# Designing a Minibinder Against a DUF458 Domain-Containing Protein from Spirochaetota

The most distinctive residue of this site is an arginine on an exposed strand, with two more arginines close by in the sequence. Together they give the surface a strong positive character, beside patches that are greasy or aromatic. The target is a DUF458 domain-containing protein from Spirochaetota, and the binder is an 89-residue minibinder.

Target sequence: METPKLIFHNLSDEIFSVSEVCAEIEKYINNQQDCVYNLTVGSDSLYQSKETVFVTAIIIHRLGKGARFFYTRRRSMQNLDLCSRLLQETYDSIAVVKEIEKTGIIYLVNDFSIHIDAGDNGDSRKILKECISFVKGYGYNCKVKPDSCAASKVADRFTK

Starting binder sequence: QEEFSEEEYDFFYWTGTSLVFMAPKIEVLLERGGSEEVIEEAKEDLKELLAYYEEADDDEDYDEEDIQETKDAIEKKIEELEEYLEENQ

Co-folded model of the target and the binder:
Amino acid sequence: METPKLIFHNLSDEIFSVSEVCAEIEKYINNQQDCVYNLTVGSDSLYQSKETVFVTAIIIHRLGKGARFFYTRRRSMQNLDLCSRLLQETYDSIAVVKEIEKTGIIYLVNDFSIHIDAGDNGDSRKILKECISFVKGYGYNCKVKPDSCAASKVADRFTK
Amino acid sequence: QEEFSEEEYDFFYWTGTSLVFMAPKIEVLLERGGSEEVIEEAKEDLKELLAYYEEADDDEDYDEEDIQETKDAIEKKIEELEEYLEENQ
């Protein structure tokens, strides 16, 4: 069947449907029930060589202990500007969250939210506000994270 | 909720979100091809992440399985980039 089903991979390149991702998350939570768990869905994109690659990640975070990661990607041959990419990233995250919500996994976690990458320029700030409103209009928690790009920026976050 | 709290976002959140978005982009780079400069830059970024996970390996608070799985994934991507350089240089 040629339906546009979401196919996720973990870091070991194993393949999962959305329902299988949620089952893995439930197993992860049940393995250490005395921990705090946050579930995050976020998207990002990269324009390179005349194509845009969109990535949506599902992250289950065991605070202070560990995490598990799942991602799906899709390609678009359209040349999209930054604002259009942010909108599409937001749509992609909402679509994944709608599927996750059907499984009931959100009742097992301490926090469930869509994360939107903030970017660092004024022109995209207006569209960022619209994306946040869009997520909240669907009834989901929305958080705007700082730039997470290179590992050197990651180091700065942990030295503070 | 637009705010970040340091208490909600620890080592795994920042390093893992960097990796989970970087890895599929590297996969596309390897499929399409890239310049030596771009491949080396991606490799260097992964080595920095790996160093953080190697340091974290000594912390008994962290789940060993999660640390090791992530290290293995980073190492695999580094190897793929190195193989690309050898085959296309």

The arginine is the target's Arg73, flanked by Arg68 and Arg75. In the starting design, binder residues Glu27 and Glu31 on helix 1 paired with Arg73, and Glu31 also reached Arg75. Glu65, Asp66 and Glu69 on helix 3 paired with Arg68. Phe21 on helix 1 lay against the target's Val55 and Ala57, while the N-terminal loop approached Lys143 to Pro146.

The structures and the binding outcomes described here all came from computer prediction; none was measured. Each candidate was built on the best design so far, called the template.

## The His61 Contact and the Arginine Strand

The first candidate carried D10Y/S18R/E31Y. The interaction between the target and this variant was predicted to suffer severely, and the template was kept. In the template, Asp10 in the N-terminal loop hydrogen-bonded to the target's His61 and to the backbone of Gly64, while Glu31 formed salt bridges with Arg73 and Arg75. In the variant the binder shifted, Tyr10 only grazed Ala150, and Tyr31 touched nothing. Arg18, like Ser18 before it, made no steady contact. The loss of two negative charges beside basic residues probably contributed.

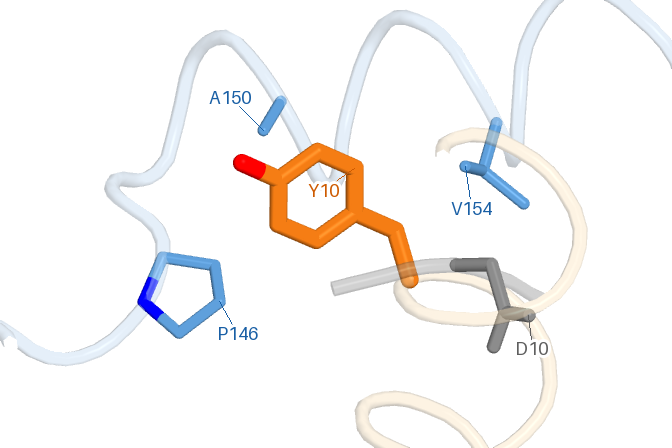
Close-up of D10Y, with the old side chain gray, the new one orange and target residues Pro146, Ala150 and Val154 blue. In every panel, a dashed line is a polar contact in that particular model; some don't hold up in repeat predictions, and the text doesn't count them.

The second candidate carried E8A/F11Y/R32N. Following these mutations, the target was predicted to be bound much worse than by the template, which stayed in place. Glu8 had paired with the target's Lys143, Phe11 had rested on Phe158, and Arg32 had paired with Glu51. All three replacements lost their contacts, and in the shifted pose Asp10 also lost His61. New contacts from Gln1 and Glu2 did not make up for this. Alanine and asparagine carry no charge, which may explain why neither salt bridge survived.

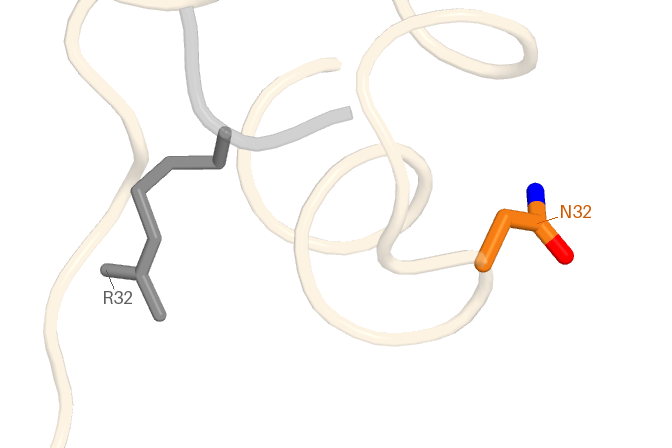
Close-up of R32N, where no target residue lies close enough to be drawn.

The third candidate carried E7R/P24K/L49Y. According to the structural model, these mutations greatly decreased binding to the target, and the template was unchanged. Pro24, on helix 1, had touched the target's Val55 and Tyr71; Lys24 touched Val53 and Val55 instead. Position 7 only brushed Leu63 before and after, and position 49 made no steady contact in either design. Nearby, Leu19 lost Leu11 and Lys25 lost its salt bridge with Asp44. A charged lysine is probably a poor match for a valine-rich surface.

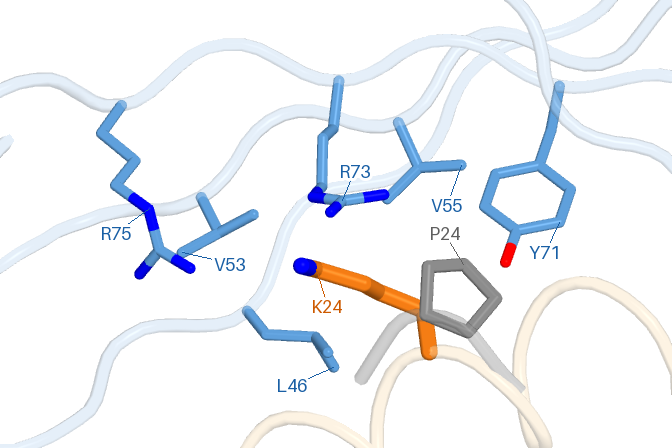
Close-up of P24K, with target residues including Val53, Val55, Tyr71 and Arg73.

## Helix 1 Against the Strands

The fourth candidate carried Y9F/L19V/E31M. The interaction between the target and this variant was predicted to suffer severely, so the template stood. Tyr9 had touched the target's His115, Leu19 had covered Leu11, and Glu31 had held Arg73 and Arg75. The model could not place the variant reliably, so its new contacts cannot be read. Methionine has no charge to offer the two arginines, a likely part of the problem.

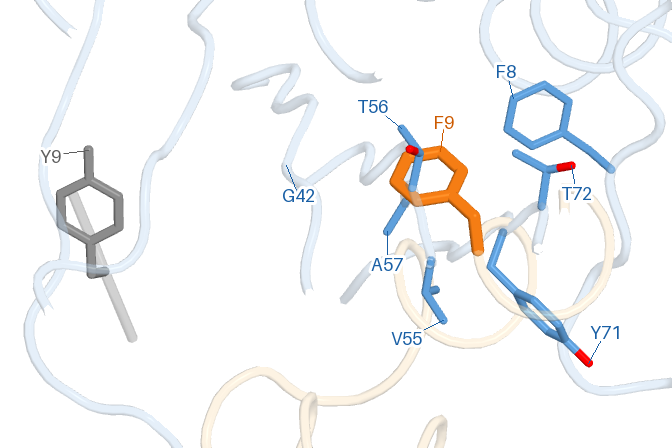
Close-up of Y9F, with the variant laid onto the earlier design's pose and target residues including Val55, Ala57 and Tyr71.

The fifth candidate carried E8L/V20Y/D66W. Following these mutations, the target was predicted to be bound much worse than by the template, which was retained. Glu8 had paired with Lys143, and Val20 had sat against the target's Ala57, Phe69 and Tyr71. Asp66, on helix 3, had paired with Arg68 and hydrogen-bonded to Tyr28 and to the backbone of Ala67. No dependable pose emerged for the variant. Leucine and tryptophan cannot replace the lost negative charges, which may have mattered here.

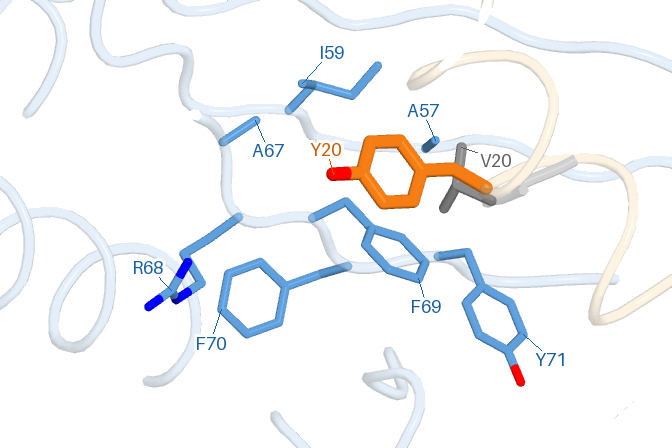
Close-up of V20Y, with target residues including Ala57, Phe69 and Tyr71.

The sixth candidate carried F21L/L29F/L49M. According to the structural model, these mutations greatly decreased binding to the target, and the template remained. Phe21 had covered the target's Gly42, Ser43, Asp44, Val55 and Ala57. Leu29 had only skimmed Gln48, and Leu49 had no steady contact. The variant's position was too uncertain to interpret. Losing the aromatic ring at position 21 may have left this patch less well covered.

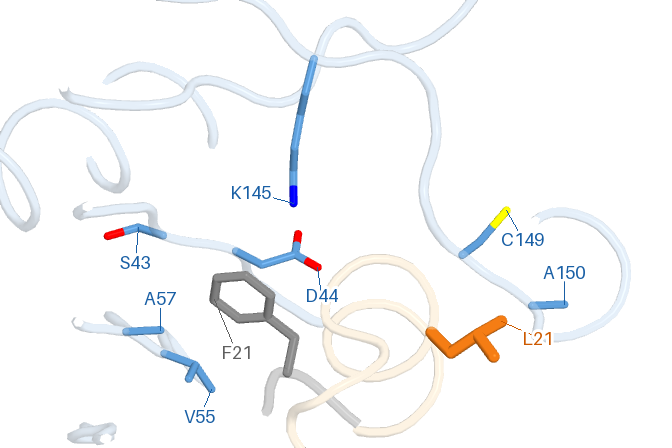
Close-up of F21L, with the variant laid onto the earlier design's pose and target residues including Ser43, Asp44, Val55 and Ala57.

The seventh candidate carried T15P/F21R/A73Y. The interaction between the target and this variant was predicted to suffer severely, and the template was kept. Phe21 had the same broad contact as before, Ala73 on helix 3 had touched the target's Leu11, and Thr15 had faced no target residue. Again the model gave no trustworthy placement. Arginine replaces an aromatic ring with a charged chain, probably a poor exchange beside Val55 and Ala57.

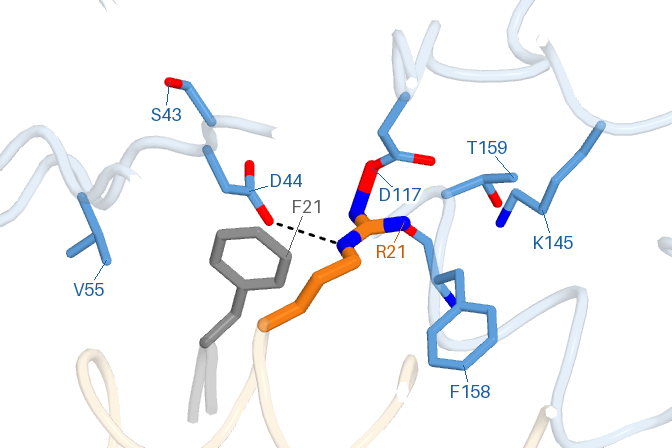
Close-up of F21R, with target residues including Ser43, Asp44, Val55 and Phe158.

The eighth candidate carried T17A/F21M/E31P. Following these mutations, the target was predicted to be bound much worse than by the template, which did not change. Thr17 had touched the target's Ile59, Phe21 had covered the Val55 patch, and Glu31 had paired with Arg73 and Arg75. The variant's contacts could not be resolved. Proline, being uncharged, could not preserve the pairing at position 31, a plausible contributor.

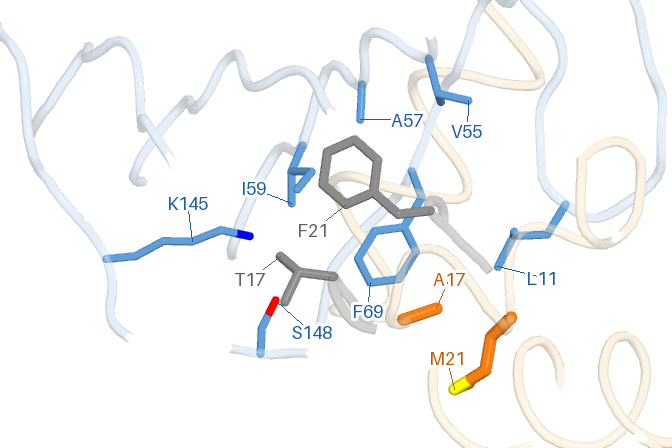
Close-up of F21M/T17A, with the variant laid onto the earlier design's pose and target residues including Val55, Ala57, Ile59 and Phe69.

## The Entry Loop and the Start of Helix 3

The ninth candidate carried E2K/D10E/Y13V. According to the structural model, these mutations greatly decreased binding to the target, leaving the template as it was. Glu2 had paired with the target's Lys136, Asp10 had bonded to His61, and Tyr13 had hydrogen-bonded to His115. Lys2 and Glu10 found no steady partner, and Val13 touched His61 instead of His115. Glu8 also lost Lys143. Lysine at position 2 would be expected to repel Lys136, which may explain that lost contact.

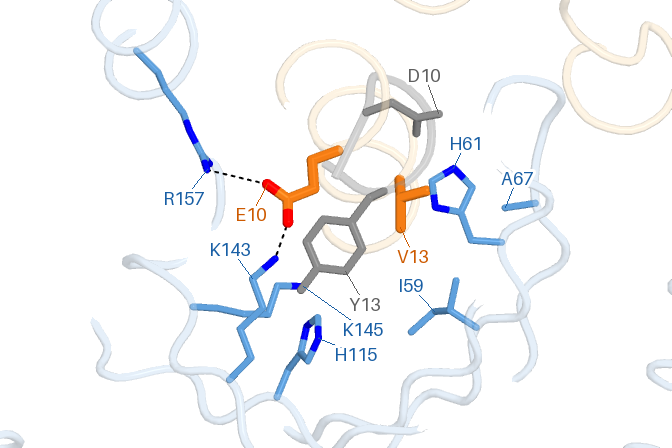
Close-up of D10E/Y13V, with target residues including Ile59, His61, His115 and Lys143.

The tenth candidate carried D63E/D66K/K77Q. The interaction between the target and this variant was predicted to suffer severely, and the template was retained. Asp63, in the loop before helix 3, had paired with the target's Arg62 and hydrogen-bonded to Gln32, while Asp66 had paired with Arg68. Lys77 had been only marginally near Asp13. The model reached no firm pose. Lysine at position 66 would set a positive charge near Arg68, a probable source of repulsion.

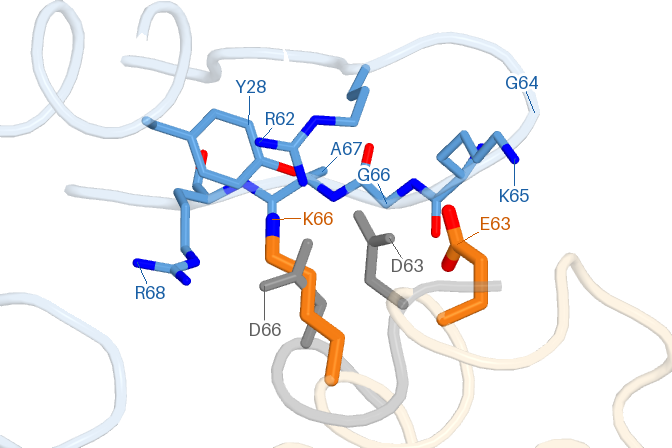
Close-up of D66K/D63E, with the variant laid onto the earlier design's pose and target residues including Tyr28, Arg62, Lys65 and Arg68.

The eleventh candidate carried E31R/Y62R/D63N. Following these mutations, the target was predicted to be bound much worse than by the template, which stayed in place. Arg31 gained a salt bridge with the target's Glu51 but lay close to Arg75. Tyr62 had rested on Gly64 and Lys65, whereas Arg62 of the binder made only slight contact there. Asn63 kept its backbone pairing with Lys65 but lost the salt bridge with the target's Arg62. Added positive charge on an already basic surface is a likely factor.

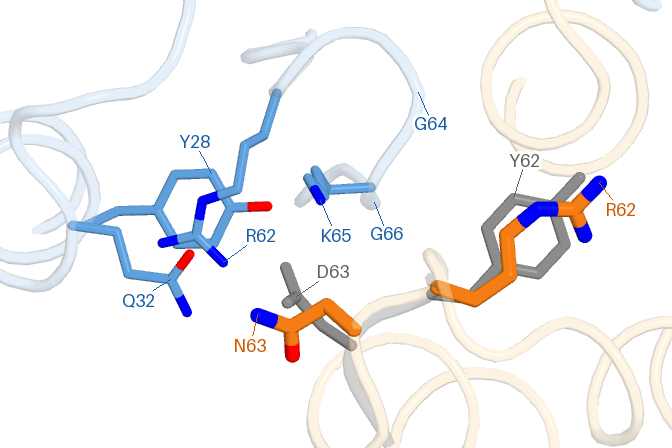
Close-up of D63N/Y62R, with target residues including Gln32, Arg62, Gly64 and Lys65.

## The Far End of Helix 1

The twelfth candidate carried K25Y/R32H/A42I. According to the structural model, these mutations clearly increased binding to the target, and the variant became the new template. Lys25 had paired with the target's Asp44; Tyr25 hydrogen-bonded to Asp44 and to the backbone of Ser45, and also touched Leu46, Val55 and Phe158. His32 replaced the salt bridge to Glu51 with a hydrogen bond and also met Ser49. Ile42, on helix 2, reached Phe158, where Ala42 had touched nothing. Greater apolar and aromatic contact around Phe158 may underlie the gain, though the three mutations were not separated.

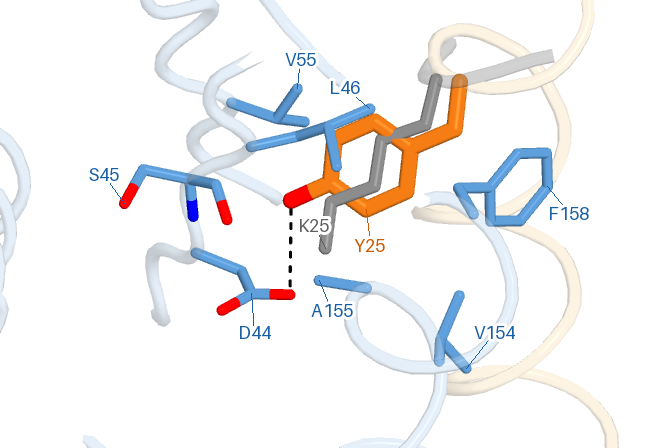
Close-up of K25Y, with target residues including Asp44, Ser45, Leu46 and Phe158.

The thirteenth candidate carried E8H/D10N/A73E. The interaction between the target and this variant was predicted to suffer severely, so the new template was kept. There, Glu8 paired with the target's Lys143 and hydrogen-bonded to Asn38, Asp10 bonded to His61 and the Gly64 backbone, and Ala73 touched Leu11. The variant could not be placed with confidence. Losing negative charge at positions 8 and 10 may have weakened the hold on this basic region.

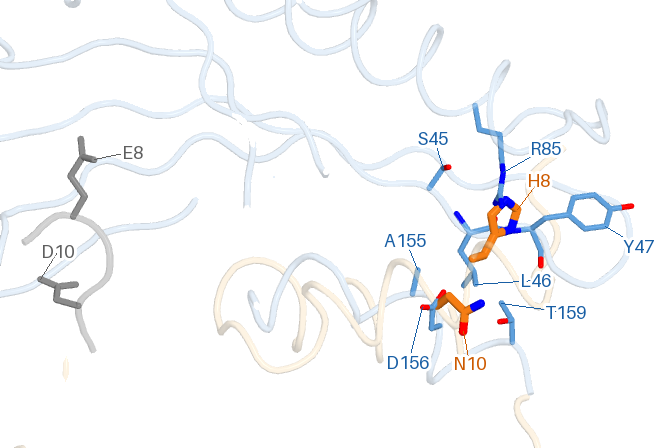
Close-up of E8H/D10N, with the variant laid onto the earlier design's pose and target residues including Leu46, Arg85 and Ala155.

The fourteenth candidate carried E27D/H32Y/E41A. Following these mutations, the target was predicted to be bound about as well as by the template, which was not replaced. Tyr32 kept the contacts of His32 with Ser49 and Glu51, including the hydrogen bond. Asp27 lost the target's Arg73 and came near Asp13, perhaps because its side chain is shorter than glutamate's. Ala41 gained a contact with Arg157. The contacts do not show why the loss at Arg73 carried no net cost.

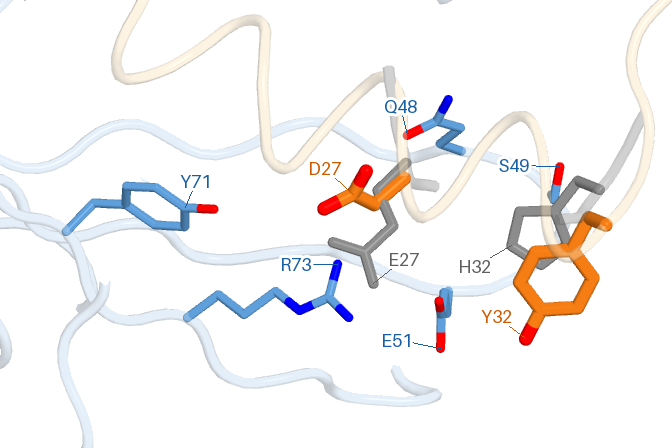
Close-up of H32Y/E27D, with target residues including Ser49, Glu51 and Arg73.

The fifteenth candidate carried Y9F/E27F/E69L. According to the structural model, these mutations greatly decreased binding to the target, and the template stood. Tyr9 had touched the target's Cys149, Glu27 had paired with Arg73, and Glu69 on helix 3 had paired with Arg68. The variant's pose was unreliable. Phenylalanine and leucine cannot form the salt bridges that the two glutamates made, a probable contributor.

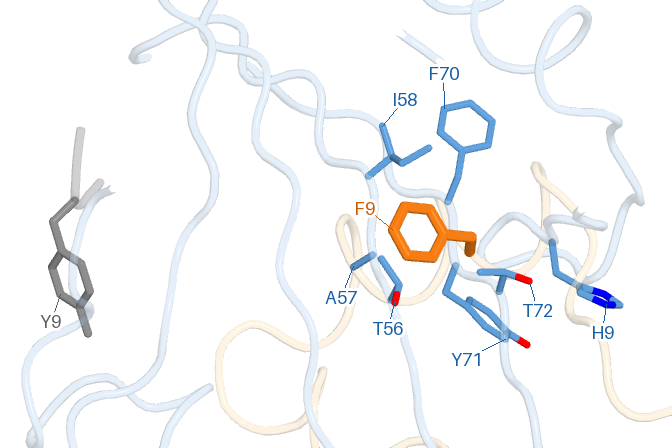
Close-up of Y9F, with the variant laid onto the earlier design's pose and target residues including Ala57, Phe70 and Tyr71.

## The Apolar Face and the Loop Before Helix 3

The sixteenth candidate carried F12M/P24V/Y62L. The interaction between the target and this variant was predicted to benefit clearly, and it became the template. Met12 kept the target's Gly66 but lost Lys65. Val24 held the same neighbors as Pro24: Val55, Tyr71 and Arg73. Leu62 kept Lys65 but lost Gly64. Elsewhere, Thr17 gained Phe69, Met22 gained Phe158, and Tyr25 gained Lys160. The mutated positions gained no new partners, so their own contacts do not explain the improvement; the new contacts elsewhere may have helped.

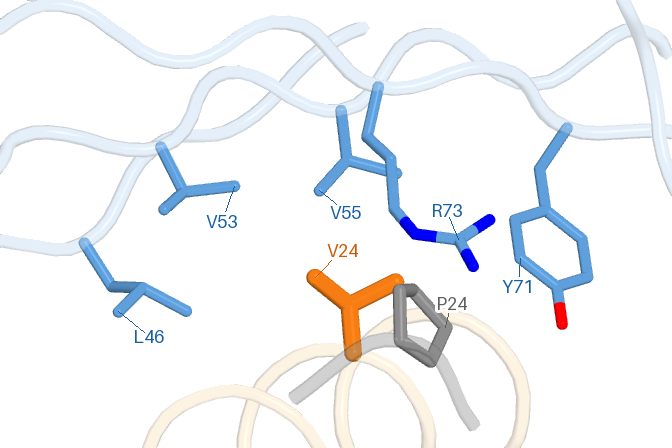
Close-up of P24V, with target residues including Val53, Val55, Tyr71 and Arg73.

## The N-Terminal Loop

The seventeenth candidate carried Q1H/E3T/F4E. Following these mutations, the target was predicted to be bound worse than by the template, which was kept. Gln1 had touched the target's Ile132, Glu3 had touched Val144 and Pro146, and Phe4 had covered His115, Lys143 and Val144 while pairing with Val144 through the backbone. All three replacements lost steady contact, and Glu2 lost its own backbone pairing with Val144. Exchanging a large aromatic side chain for a charged one probably suited Val144 poorly.

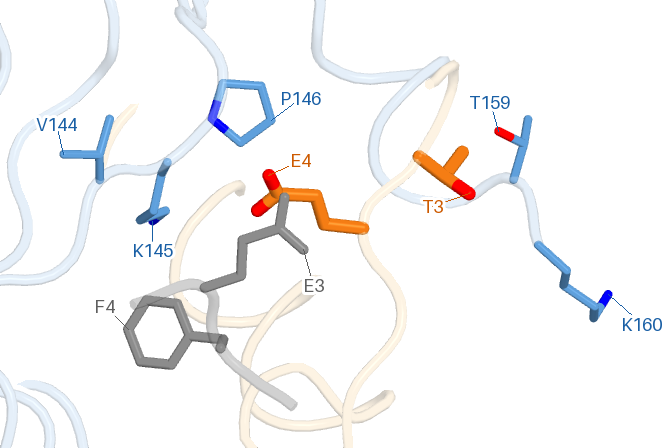
Close-up of F4E/E3T, with the old binder laid onto the new pose and target residues including Val144, Lys145 and Pro146.

## The Complete Interface

The best design was therefore the F12M/P24V/Y62L candidate, which also carried K25Y/R32H/A42I. It was predicted to bind far better than the starting design.

Final binder sequence: QEEFSEEEYDFMYWTGTSLVFMAVYIEVLLEHGGSEEVIEEIKEDLKELLAYYEEADDDEDLDEEDIQETKDAIEKKIEELEEYLEENQ

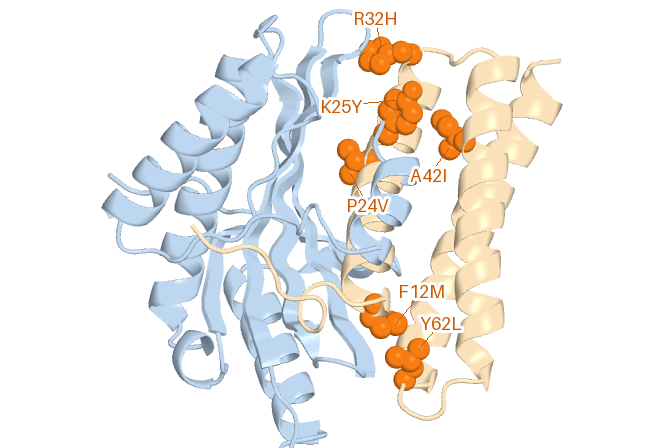
The whole final complex, with the target pale blue, the binder pale orange and the side chains that differ from the start shown as orange spheres.

## What This Target Wants from a Binder

The predictions favor acidic side chains facing the target's basic residues. Glu31 serves Arg75 and Arg73, Asp66 and Glu69 serve Arg68, and Glu8 serves Lys143. Every candidate that removed the negative charge at one of these positions was predicted to be much worse. Position 27 was more forgiving: aspartate appeared in a candidate that held level, phenylalanine in one that failed. Asp10, beside His61, looks exacting, since tyrosine, glutamate and asparagine all accompanied large losses.

Between the charges, the site favors apolar and aromatic contact. Phe21 seems best left alone, as leucine, arginine and methionine all appeared in failed candidates. Position 24 is better apolar, with valine favored over lysine. Tyrosine at 25 can combine contact with Phe158 and hydrogen bonding near Asp44, while position 32 accepted histidine or tyrosine. Leucine at 62 appeared in an improved design and arginine in a failed one. In the N-terminal loop, an aromatic residue at position 4 is the safer choice.

What to avoid, on this evidence, is positive charge near Arg68 and Arg75, and the loss of Tyr9's hydroxyl, which accompanied two large declines. Because every candidate combined three mutations, these remain leanings to be tested one position at a time.